The surface in question lies on one side of a short-chain dehydrogenase from Mycobacteriaceae: a helix mixing small, greasy and charged residues, a glycine- and aspartate-rich loop, and a strand of mostly greasy residues, with part of another helix close by. The binder is a nanobody, a single antibody domain that reaches its target mainly through three loops, CDR1, CDR2 and CDR3, held on a framework.

Target sequence: MTSLQGKVVFITGAARGIGAEVARRLHNKGAKLVLTDLSKSELAVMGAELGGDDRLLTVVADVRDLPAMQAAAETAVERFGGIDVVVANAGIALRLRAEGRPAGVPAGVGRQFAG

Starting binder sequence: QVQLQESGGGLVQAGGSLRLSCAASGNLFNILLMGWYRQAPGKERELVAGILSDGRTVYADSVKGRFTISRDNAKNTVYLQMNSLKPEDTAVYYCAVQMGTRGGPNISYFYWGQGTQVTVSS

Predicted complex (target, then binder):
């Protein structure tokens, strides 16, 4: 069984469908999650399901709103110390840190976004 | 600072009923969900029931039809009516509030009460 203990995964489109299923599976493997979605109410439901510990942040945001997505990434870094993986389920691939580095990784460190 | 005070737990025989209350106080802002979680010895904490800010409710499959969540918005108090109790409902029940942040990104956090014991005997 592969443990994701200590890994921080940022998931877009996380409140329903495949994104929600990925969130549940990664949470079960010990990951810390940042879940984003447009739907406040569906994210609240996901938060309720997975919110039994300190490994979860939910952010209501449109993936096309780059300032909101950057702010979410900054909060994830503040709370969890970085972002290791981005799951771009909502179709905006990796525009986070388009200017050269992922949140929480100093300039000159290898990339954190697993493309 | 948020404080959550649960009450209404206790010992009850199988088939009986209990009503839990949770009053939320302090710096309450952007409440997204109020609800109840439970944790039995040696088990993970699990959602029992929640009520969203828009009034929609969610329930664990194991309690649907037996438990009813309700809220008094004026008092920021949530209630859990527990009917037809079974020994497997024995747990510490925790009130929880999910709140968004004041200003900045729309991030949410959970706040927890101290818990109230519910024991259902055969």
């Amino acid at each position: 069984m592969t443990s994701l203990q200590g890994k921080v995964v940022f998931i877009t489109g996380a409140a329903r469908g495949i994104g929600a299923e990925v969130a549940r599976r990664l949470h079960n493997k010990g990951a810390k999650l940042v879940l984003t979605d447009l739907s406040k109410s569906e994210l609240a439901v996901m938060g309720a399901e997975l919110g039994g510990d300190d490994r979860l942040l939910t952010v209501v945001a449109d993936v096309r709103d780059l300032p909101a997505m950057q702010a979410a990434a900054e909060t994830a870094v503040e709370r969890f110390g970085g972002i290791d993986v981005v799951v771009a389920n909502a179709g905006i691939a990796l525009r986070l840190r388009a200017e050269g580095r992922p949140a929480g990784v100093p300039a000159g460190v290898g990339r954190q976004f697993a493309g | 600072q948020v404080q959550l005070q649960e009450s209404g737990g206790g010992l009850v025989q199988a088939g009986g009923s209990l009503r839990l209350s949770c009053a939320a106080s302090g710096n309450l802002f952007n409440i997204l969900l109020m609800g109840w979680y439970r944790q039995a010895p040696g088990k993970e904490r699990e959602l029992v029931a929640g009520i969203l800010s828009d009034g929609r409710t969610v329930y664990a499959d194991s309690v649907k039809g037996r438990f009813t969540i309700s809220r008094d918005n004026a008092k920021n108090t949530v209630y859990l009516q527990m009917n037809s109790l079974k020994p497997e409902d024995t747990a510490v029940y925790y009130c929880a509030v999910q709140m968004g942040t004041r200003g900045g990104p729309n991030i949410s956090y959970f706040y927890w009460g101290q818990g109230t014991q519910v024991t259902v005997s055969s």

Residues are counted straight along each chain. On the target, the helix runs through Lys40 to Glu49, the loop through Gly51 to Arg55, the strand through Leu57 to Val60, and the neighboring helix supplies Ala71 and Thr75. Everything here is computed: a structure prediction model supplies the poses, and its interface score, not a laboratory assay, decides how each mutant fares.

Problem: The starting binder is the first working design, and the model finds no reliable placement for it on the target. One mutant puts glutamate in place of binder Gln98, in CDR3. The two side chains are similar in size, but glutamate carries a negative charge. Is this mutant predicted to be a stronger binder?

Solution: No, it is predicted to be weaker, so Gln98 stays. The mutant has no reliable pose either, so no contact explains the result. One possibility is that added negative charge sits poorly near a surface that already holds several acidic residues.

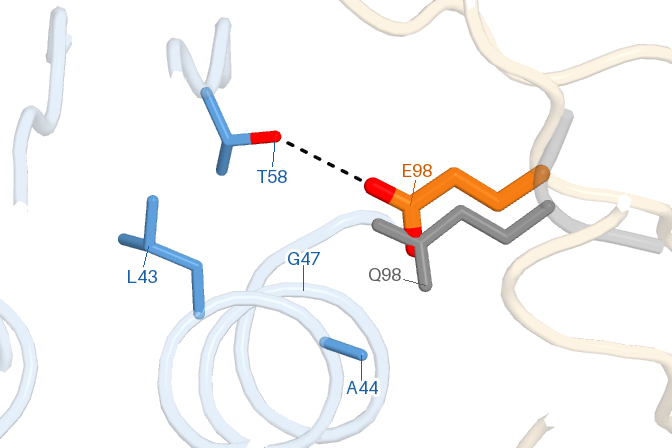
Glutamate in place of binder Gln98, with the old side chain gray, the new one orange and target residues Leu43, Ala44, Gly47 and Thr58 blue. Dashes in these pictures mark polar contacts in a single prediction; the text follows the consensus of the predictions, so the two can differ.

Problem: The next mutant puts arginine in place of binder Pro105, also in CDR3. A compact, rigid residue gives way to a long, positively charged one, and the old residue's contacts are still unknown. Would this change leave the binder holding the target any differently from the working design?

Solution: Yes, more weakly, by prediction, and proline is kept. With no dependable pose before or after, the contacts are silent. Arginine's bulk and charge may simply be hard to fit here.

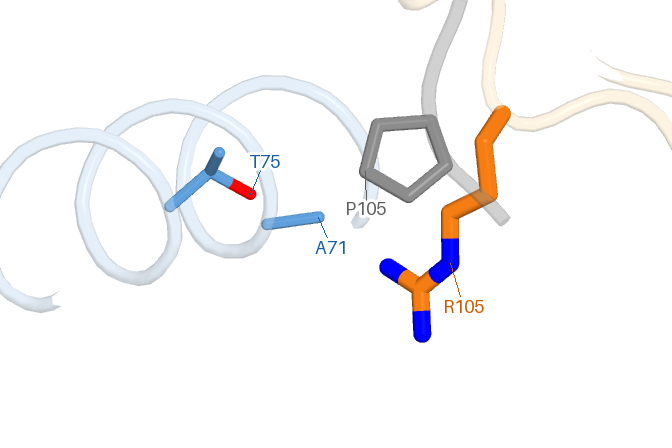
Arginine in place of binder Pro105, near target residues Ala71 and Thr75.

Problem: Two changes now come together: alanine in place of binder Leu32, in CDR1, and tyrosine in place of binder Asp54, in CDR2. The first trims a greasy side chain, and the second trades a negative charge for an aromatic ring. Neither old residue has a trustworthy contact. Describe how this mutant is predicted to bind compared with the working design.

Solution: It is predicted to bind more weakly, and both changes are dropped. Losing greasy surface at position 32 could contribute, but the pair was tried only together, so the blame cannot be divided.

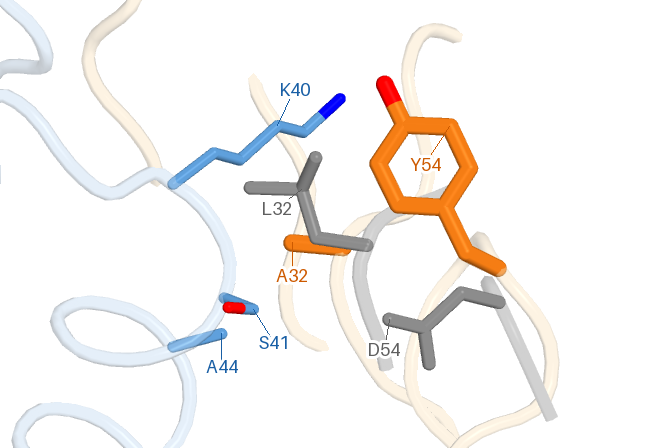
Alanine in place of binder Leu32 and tyrosine in place of binder Asp54, near target residues Lys40, Ser41 and Ala44.

Problem: Another mutant puts leucine in place of binder Arg56, in CDR2. A positive charge is exchanged for a greasy side chain, and what the arginine touches is not yet settled. How should this mutant be ranked against the working design in predicted binding?

Solution: Below it, so Arg56 remains. The model still offers no firm pose. A plausible reason is the lost positive charge, since the target's helix and loop both carry acidic residues.

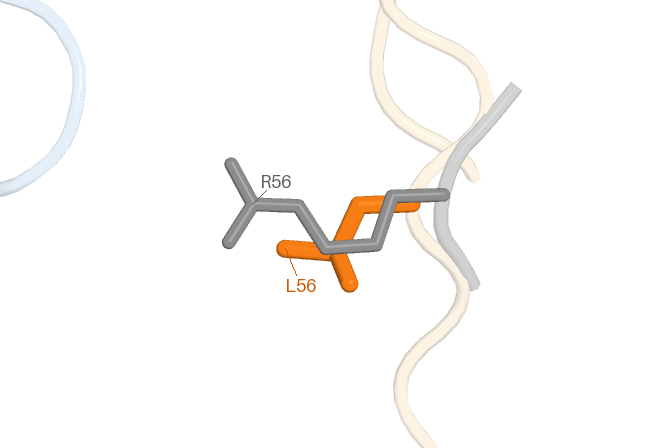
Leucine in place of binder Arg56, with the old binder laid onto the new pose; no target residue is close enough to be drawn.

Problem: The same position is changed again, this time to glycine in place of binder Arg56. Glycine has no side chain, so both charge and reach disappear. The arginine's partners remain unresolved. Is this mutant predicted to be a stronger binder?

Solution: No, the prediction is for weaker binding, and the working design is unchanged. No contacts can be read from the uncertain pose, but the lost charge is again a reasonable suspect, because glycine and leucine both lack it.

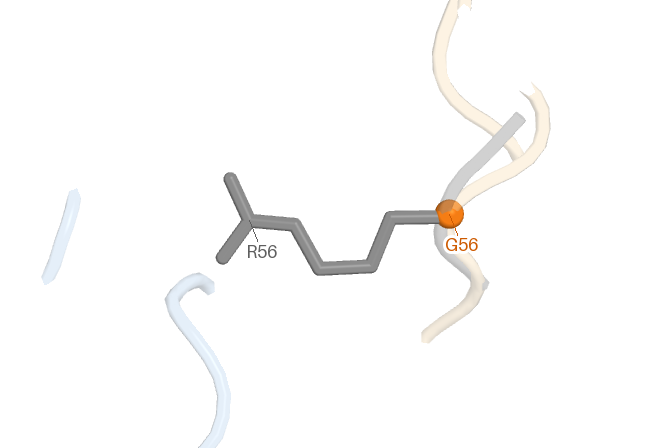
Glycine in place of binder Arg56, with the old binder laid onto the new pose; no target residue is close enough to be drawn.

Problem: Attention returns to CDR3, with glycine in place of binder Phe110. A large aromatic ring is removed, though the model cannot yet say what that ring rests against. Would this change make the binder hold the target differently from the working design?

Solution: Yes, more weakly, as predicted, and Phe110 is retained. The pose stays unreliable. The likeliest loss is the ring's broad greasy surface, which glycine cannot replace.

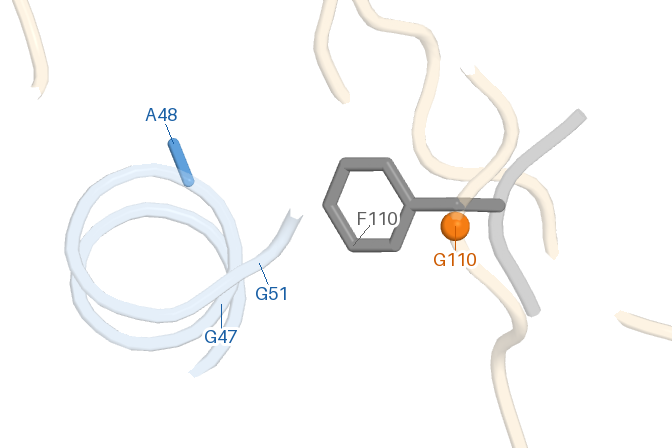
Glycine in place of binder Phe110, near target residues Gly47, Ala48 and Gly51.

Problem: Two changes arrive together: arginine in place of binder Leu32, in CDR1, and valine in place of binder Arg56, in CDR2. In effect, a positive charge leaves one loop and appears in another. Neither old residue has a settled partner. Describe how this mutant is predicted to bind compared with the working design.

Solution: Its predicted binding is weaker, and neither change is carried forward. Position 56 loses its charge here too, while position 32 gains one where a greasy residue stood. Either could matter, and this mutant cannot separate them.

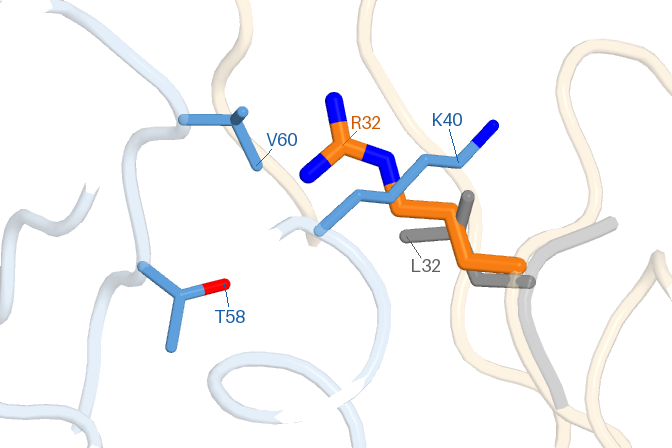
Arginine in place of binder Leu32, near target residues Lys40, Thr58 and Val60.

Problem: Next comes tryptophan in place of binder Tyr109, late in CDR3. Both are aromatic, but tryptophan is larger and lacks tyrosine's hydroxyl group. The tyrosine has no dependable contacts in the model. How should this mutant be ranked against the working design in predicted binding?

Solution: Above it, so Trp109 joins the working design. The tryptophan is now modelled against target Leu56, Leu57, Arg79 and Phe80. Its larger aromatic surface probably suits these mostly greasy neighbors.

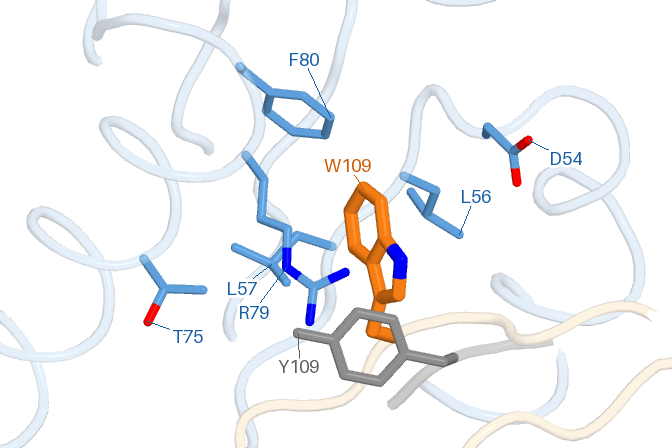
Tryptophan in place of binder Tyr109, with target residues Asp54, Leu56, Leu57, Thr75, Arg79 and Phe80.

Problem: Position 98 in CDR3 is tested again, with isoleucine in place of binder Gln98. In the working design, the glutamine hydrogen-bonds to target Thr58. Isoleucine is greasy and cannot make such a bond through its side chain. Is this mutant predicted to be a stronger binder?

Solution: No, it is predicted to be the weaker one, and Gln98 stays. The reliable pose is lost as well. The missing hydrogen bond is the simplest explanation, though a lost pose leaves no new contacts to check it against.

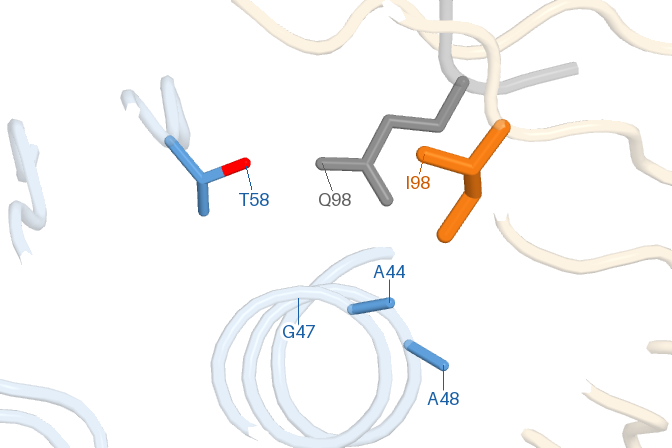
Isoleucine in place of binder Gln98, near target residues Ala44, Gly47, Ala48 and Thr58.

Problem: This mutant has isoleucine in place of binder Ser108, in CDR3. The serine is joined to target Thr58 by a backbone-to-backbone hydrogen bond and by a further hydrogen bond. Would this change leave the binder holding the target differently?

Solution: Yes, more strongly, by prediction, and Ile108 is carried forward. The backbone bond survives, and the new side chain packs against target Leu43, Thr58 and Val60. The whole pose shifts: binder Leu33, Tyr37 and Leu47 gain contacts with target Ala44, Gly51 and Glu49, while Gln98 loses its bond to Thr58. Greasy surface meeting a largely greasy patch is a likely part of the gain.

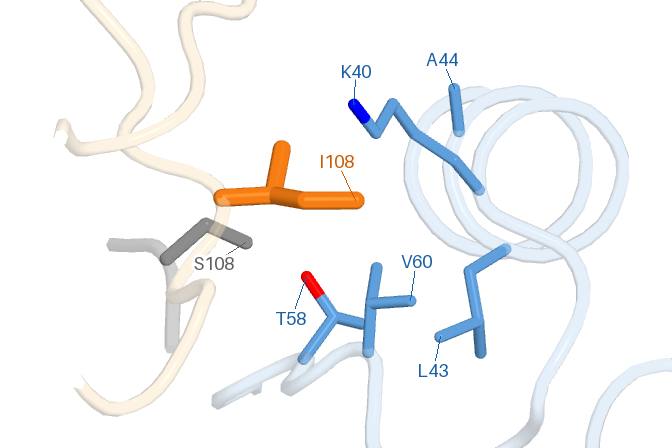
Isoleucine in place of binder Ser108, with target residues Lys40, Leu43, Ala44, Thr58 and Val60.

Problem: The neighboring position is changed to serine in place of binder Ile107. In the working design this isoleucine, in CDR3, packs against target Thr75. Serine is smaller and polar. Describe how this mutant is predicted to bind compared with the working design.

Solution: It is predicted to bind less tightly, and Ile107 is kept. Serine makes only glancing contact with target Thr58, Val59 and Thr75, and binder Trp112 loses a hydrogen bond to target Asp53. The smaller side chain probably gives up useful packing.

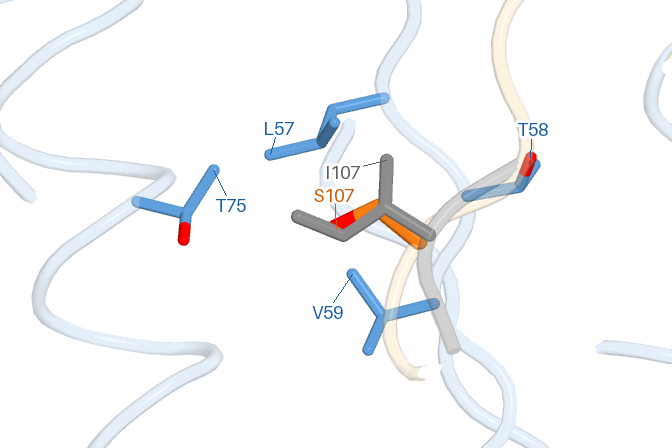
Serine in place of binder Ile107, with target residues Leu57, Thr58, Val59 and Thr75.

Problem: Now leucine stands in place of binder Gly100, in CDR3. The glycine has no lasting contact with the target, so the change adds a greasy side chain where there was none. How should this mutant be ranked against the working design in predicted binding?

Solution: Above it, and Leu100 is carried forward. The leucine packs against target Val60, and binder Leu32 gains contact with target Ala44. The hydrogen bond from binder Trp112 to target Asp53 is absent, so the added greasy contact appears to outweigh that loss.

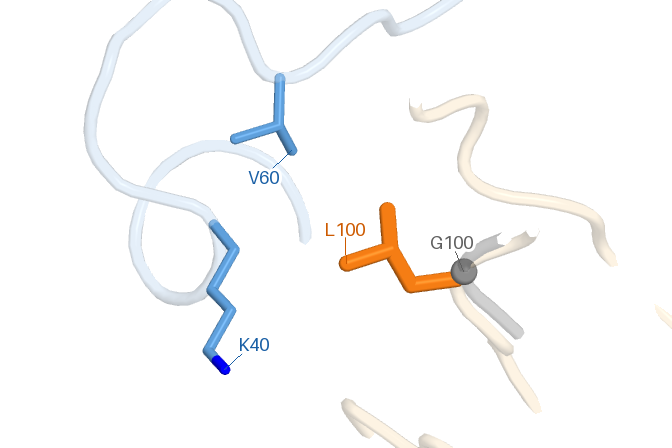
Leucine in place of binder Gly100, with target residues Lys40 and Val60.

Problem: Two gentle changes come as a pair: valine in place of binder Leu32, in CDR1, and isoleucine in place of binder Val58, in CDR2. Leu32 packs against target Lys40 and Ala44, and Val58 against target Val45. Is this mutant predicted to be a stronger binder?

Solution: Yes, stronger by prediction, and both changes are kept. Yet the two new residues touch the same partners as before. Elsewhere, binder Leu33 gains target Val45 while Ile108 loses its packing on Thr58. The contacts do not clearly explain the improvement, and neither change can claim it alone.

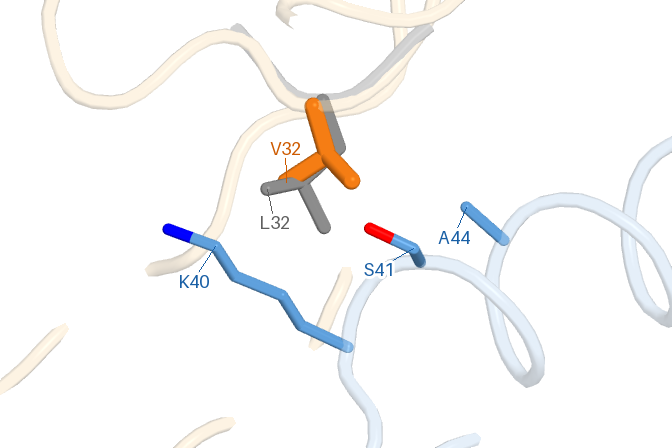
Valine in place of binder Leu32, with target residues Lys40, Ser41 and Ala44.

Problem: Another pair follows: serine in place of binder Met34, in CDR1, and glycine in place of binder Asn106, in CDR3. Met34 has no lasting contact with the target. Asn106 packs against target Val60 and shares a backbone-to-backbone hydrogen bond with it. Would these changes alter how the binder holds the target?

Solution: Yes, the model predicts stronger binding, and both are carried forward. Gly106 keeps the backbone bond but loses the packing, while Ser34 still touches nothing steadily. The visible gains are in the framework, where binder Glu44 pairs with target Arg55 and binder Arg45 with target Asp54. These opposite charges may help, but how the changes bring them about is unclear.

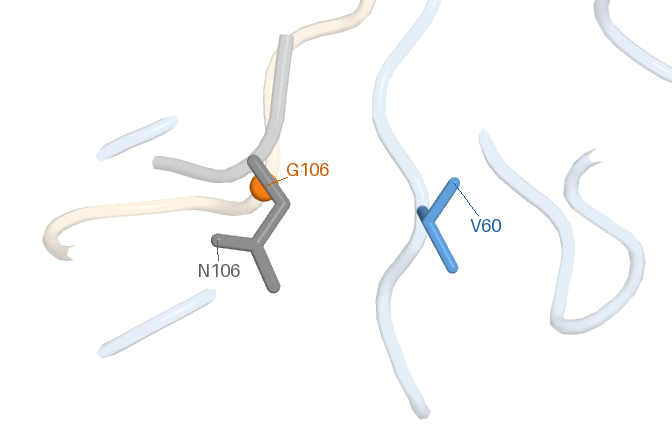
Glycine in place of binder Asn106, with target residue Val60.

Problem: A subtle mutant puts isoleucine in place of binder Leu33, in CDR1. The leucine packs against target Ala44, Val45 and Ala48. Isoleucine is equally greasy but branches differently. Describe how this mutant is predicted to bind compared with the working design.

Solution: It is predicted to bind about as well, so the working design keeps Leu33. Isoleucine touches only target Ala44, and binder Leu52 loses target Ser41. Similar greasy character may be enough to offset these small losses.

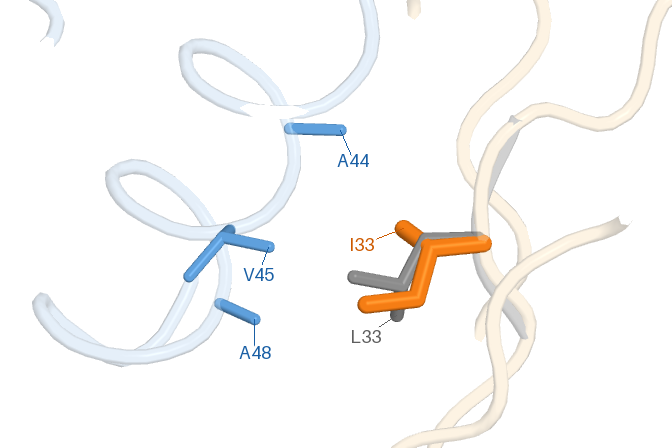
Isoleucine in place of binder Leu33, with target residues Ala44, Val45 and Ala48.

Problem: Two changes come together: threonine in place of binder Leu33, in CDR1, and isoleucine in place of binder Phe110, in CDR3. Leu33 packs against target Ala44, Val45 and Ala48, and Phe110 against target Gly47, Gly52 and Asp53. How should this mutant be ranked against the working design in predicted binding?

Solution: Far below it, and both changes are rejected. The reliable pose disappears. Threonine is more polar than leucine, and isoleucine lacks an aromatic ring, so both anchors may be weakened, but their shares in this large drop cannot be told apart.

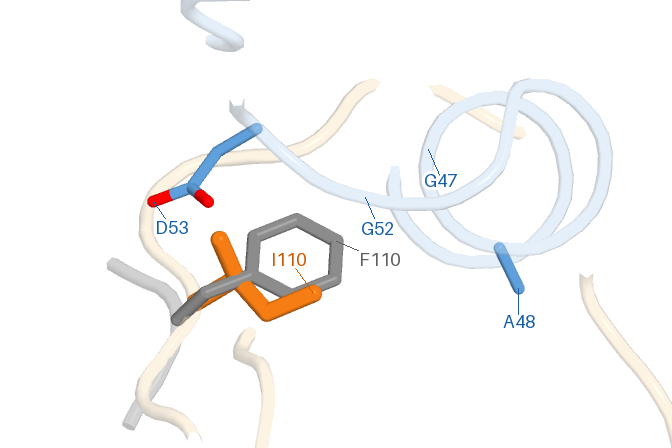
Isoleucine in place of binder Phe110, laid onto the earlier design's pose, with target residues Gly47, Ala48, Gly52 and Asp53.

The best design overall is therefore the one carrying serine at 34 and glycine at 106, along with the earlier accepted changes. It is predicted to bind far better than the starting binder, with a confident modelled interface.

Final binder sequence: QVQLQESGGGLVQAGGSLRLSCAASGNLFNIVLSGWYRQAPGKERELVAGILSDGRTIYADSVKGRFTISRDNAKNTVYLQMNSLKPEDTAVYYCAVQMLTRGGPGIIWFYWGQGTQVTVSS

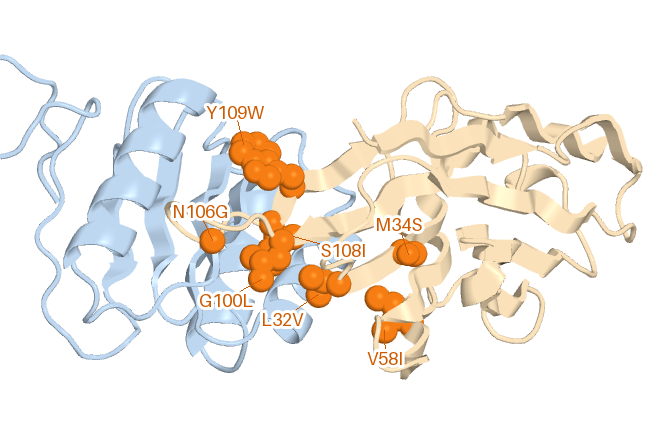
The whole final complex, with the target pale blue, the binder pale orange and the side chains that differ from the start shown as orange spheres.

What does this target want from a binder? The predictions favor greasy side chains facing the helix and strand. Binder Leu33 covers target Ala44, Val45 and Ala48, where isoleucine also serves. Leu100 and Ile108 meet Val60, and Ile107 meets Thr75, where serine does worse. Position 32 seems to prefer a greasy residue of moderate size, though every test there came with a second change.

Phe110 rests against target Gly47, Gly52 and Asp53. Glycine there is predicted to be worse, and isoleucine fails alongside another change, so an aromatic ring looks like the safer choice. Trp109 helped when introduced, but it has no listed contact in the final pose, so its lasting role is uncertain.

Charge and polarity matter at particular spots. Binder Arg56 pairs with target Glu42, and each replacement without its charge is predicted to be worse, one of them in a paired test. Arg45 and Glu44 answer target Asp54 and Arg55. Gln98 ends up hydrogen-bonded to the backbone of target Ala44, and neither glutamate nor isoleucine substitutes well. Pro105, beside target Ala71, is best not replaced by arginine. Overall, the predictions advise against stripping the greasy anchors, discarding Arg56's charge, or altering Gln98 without good reason.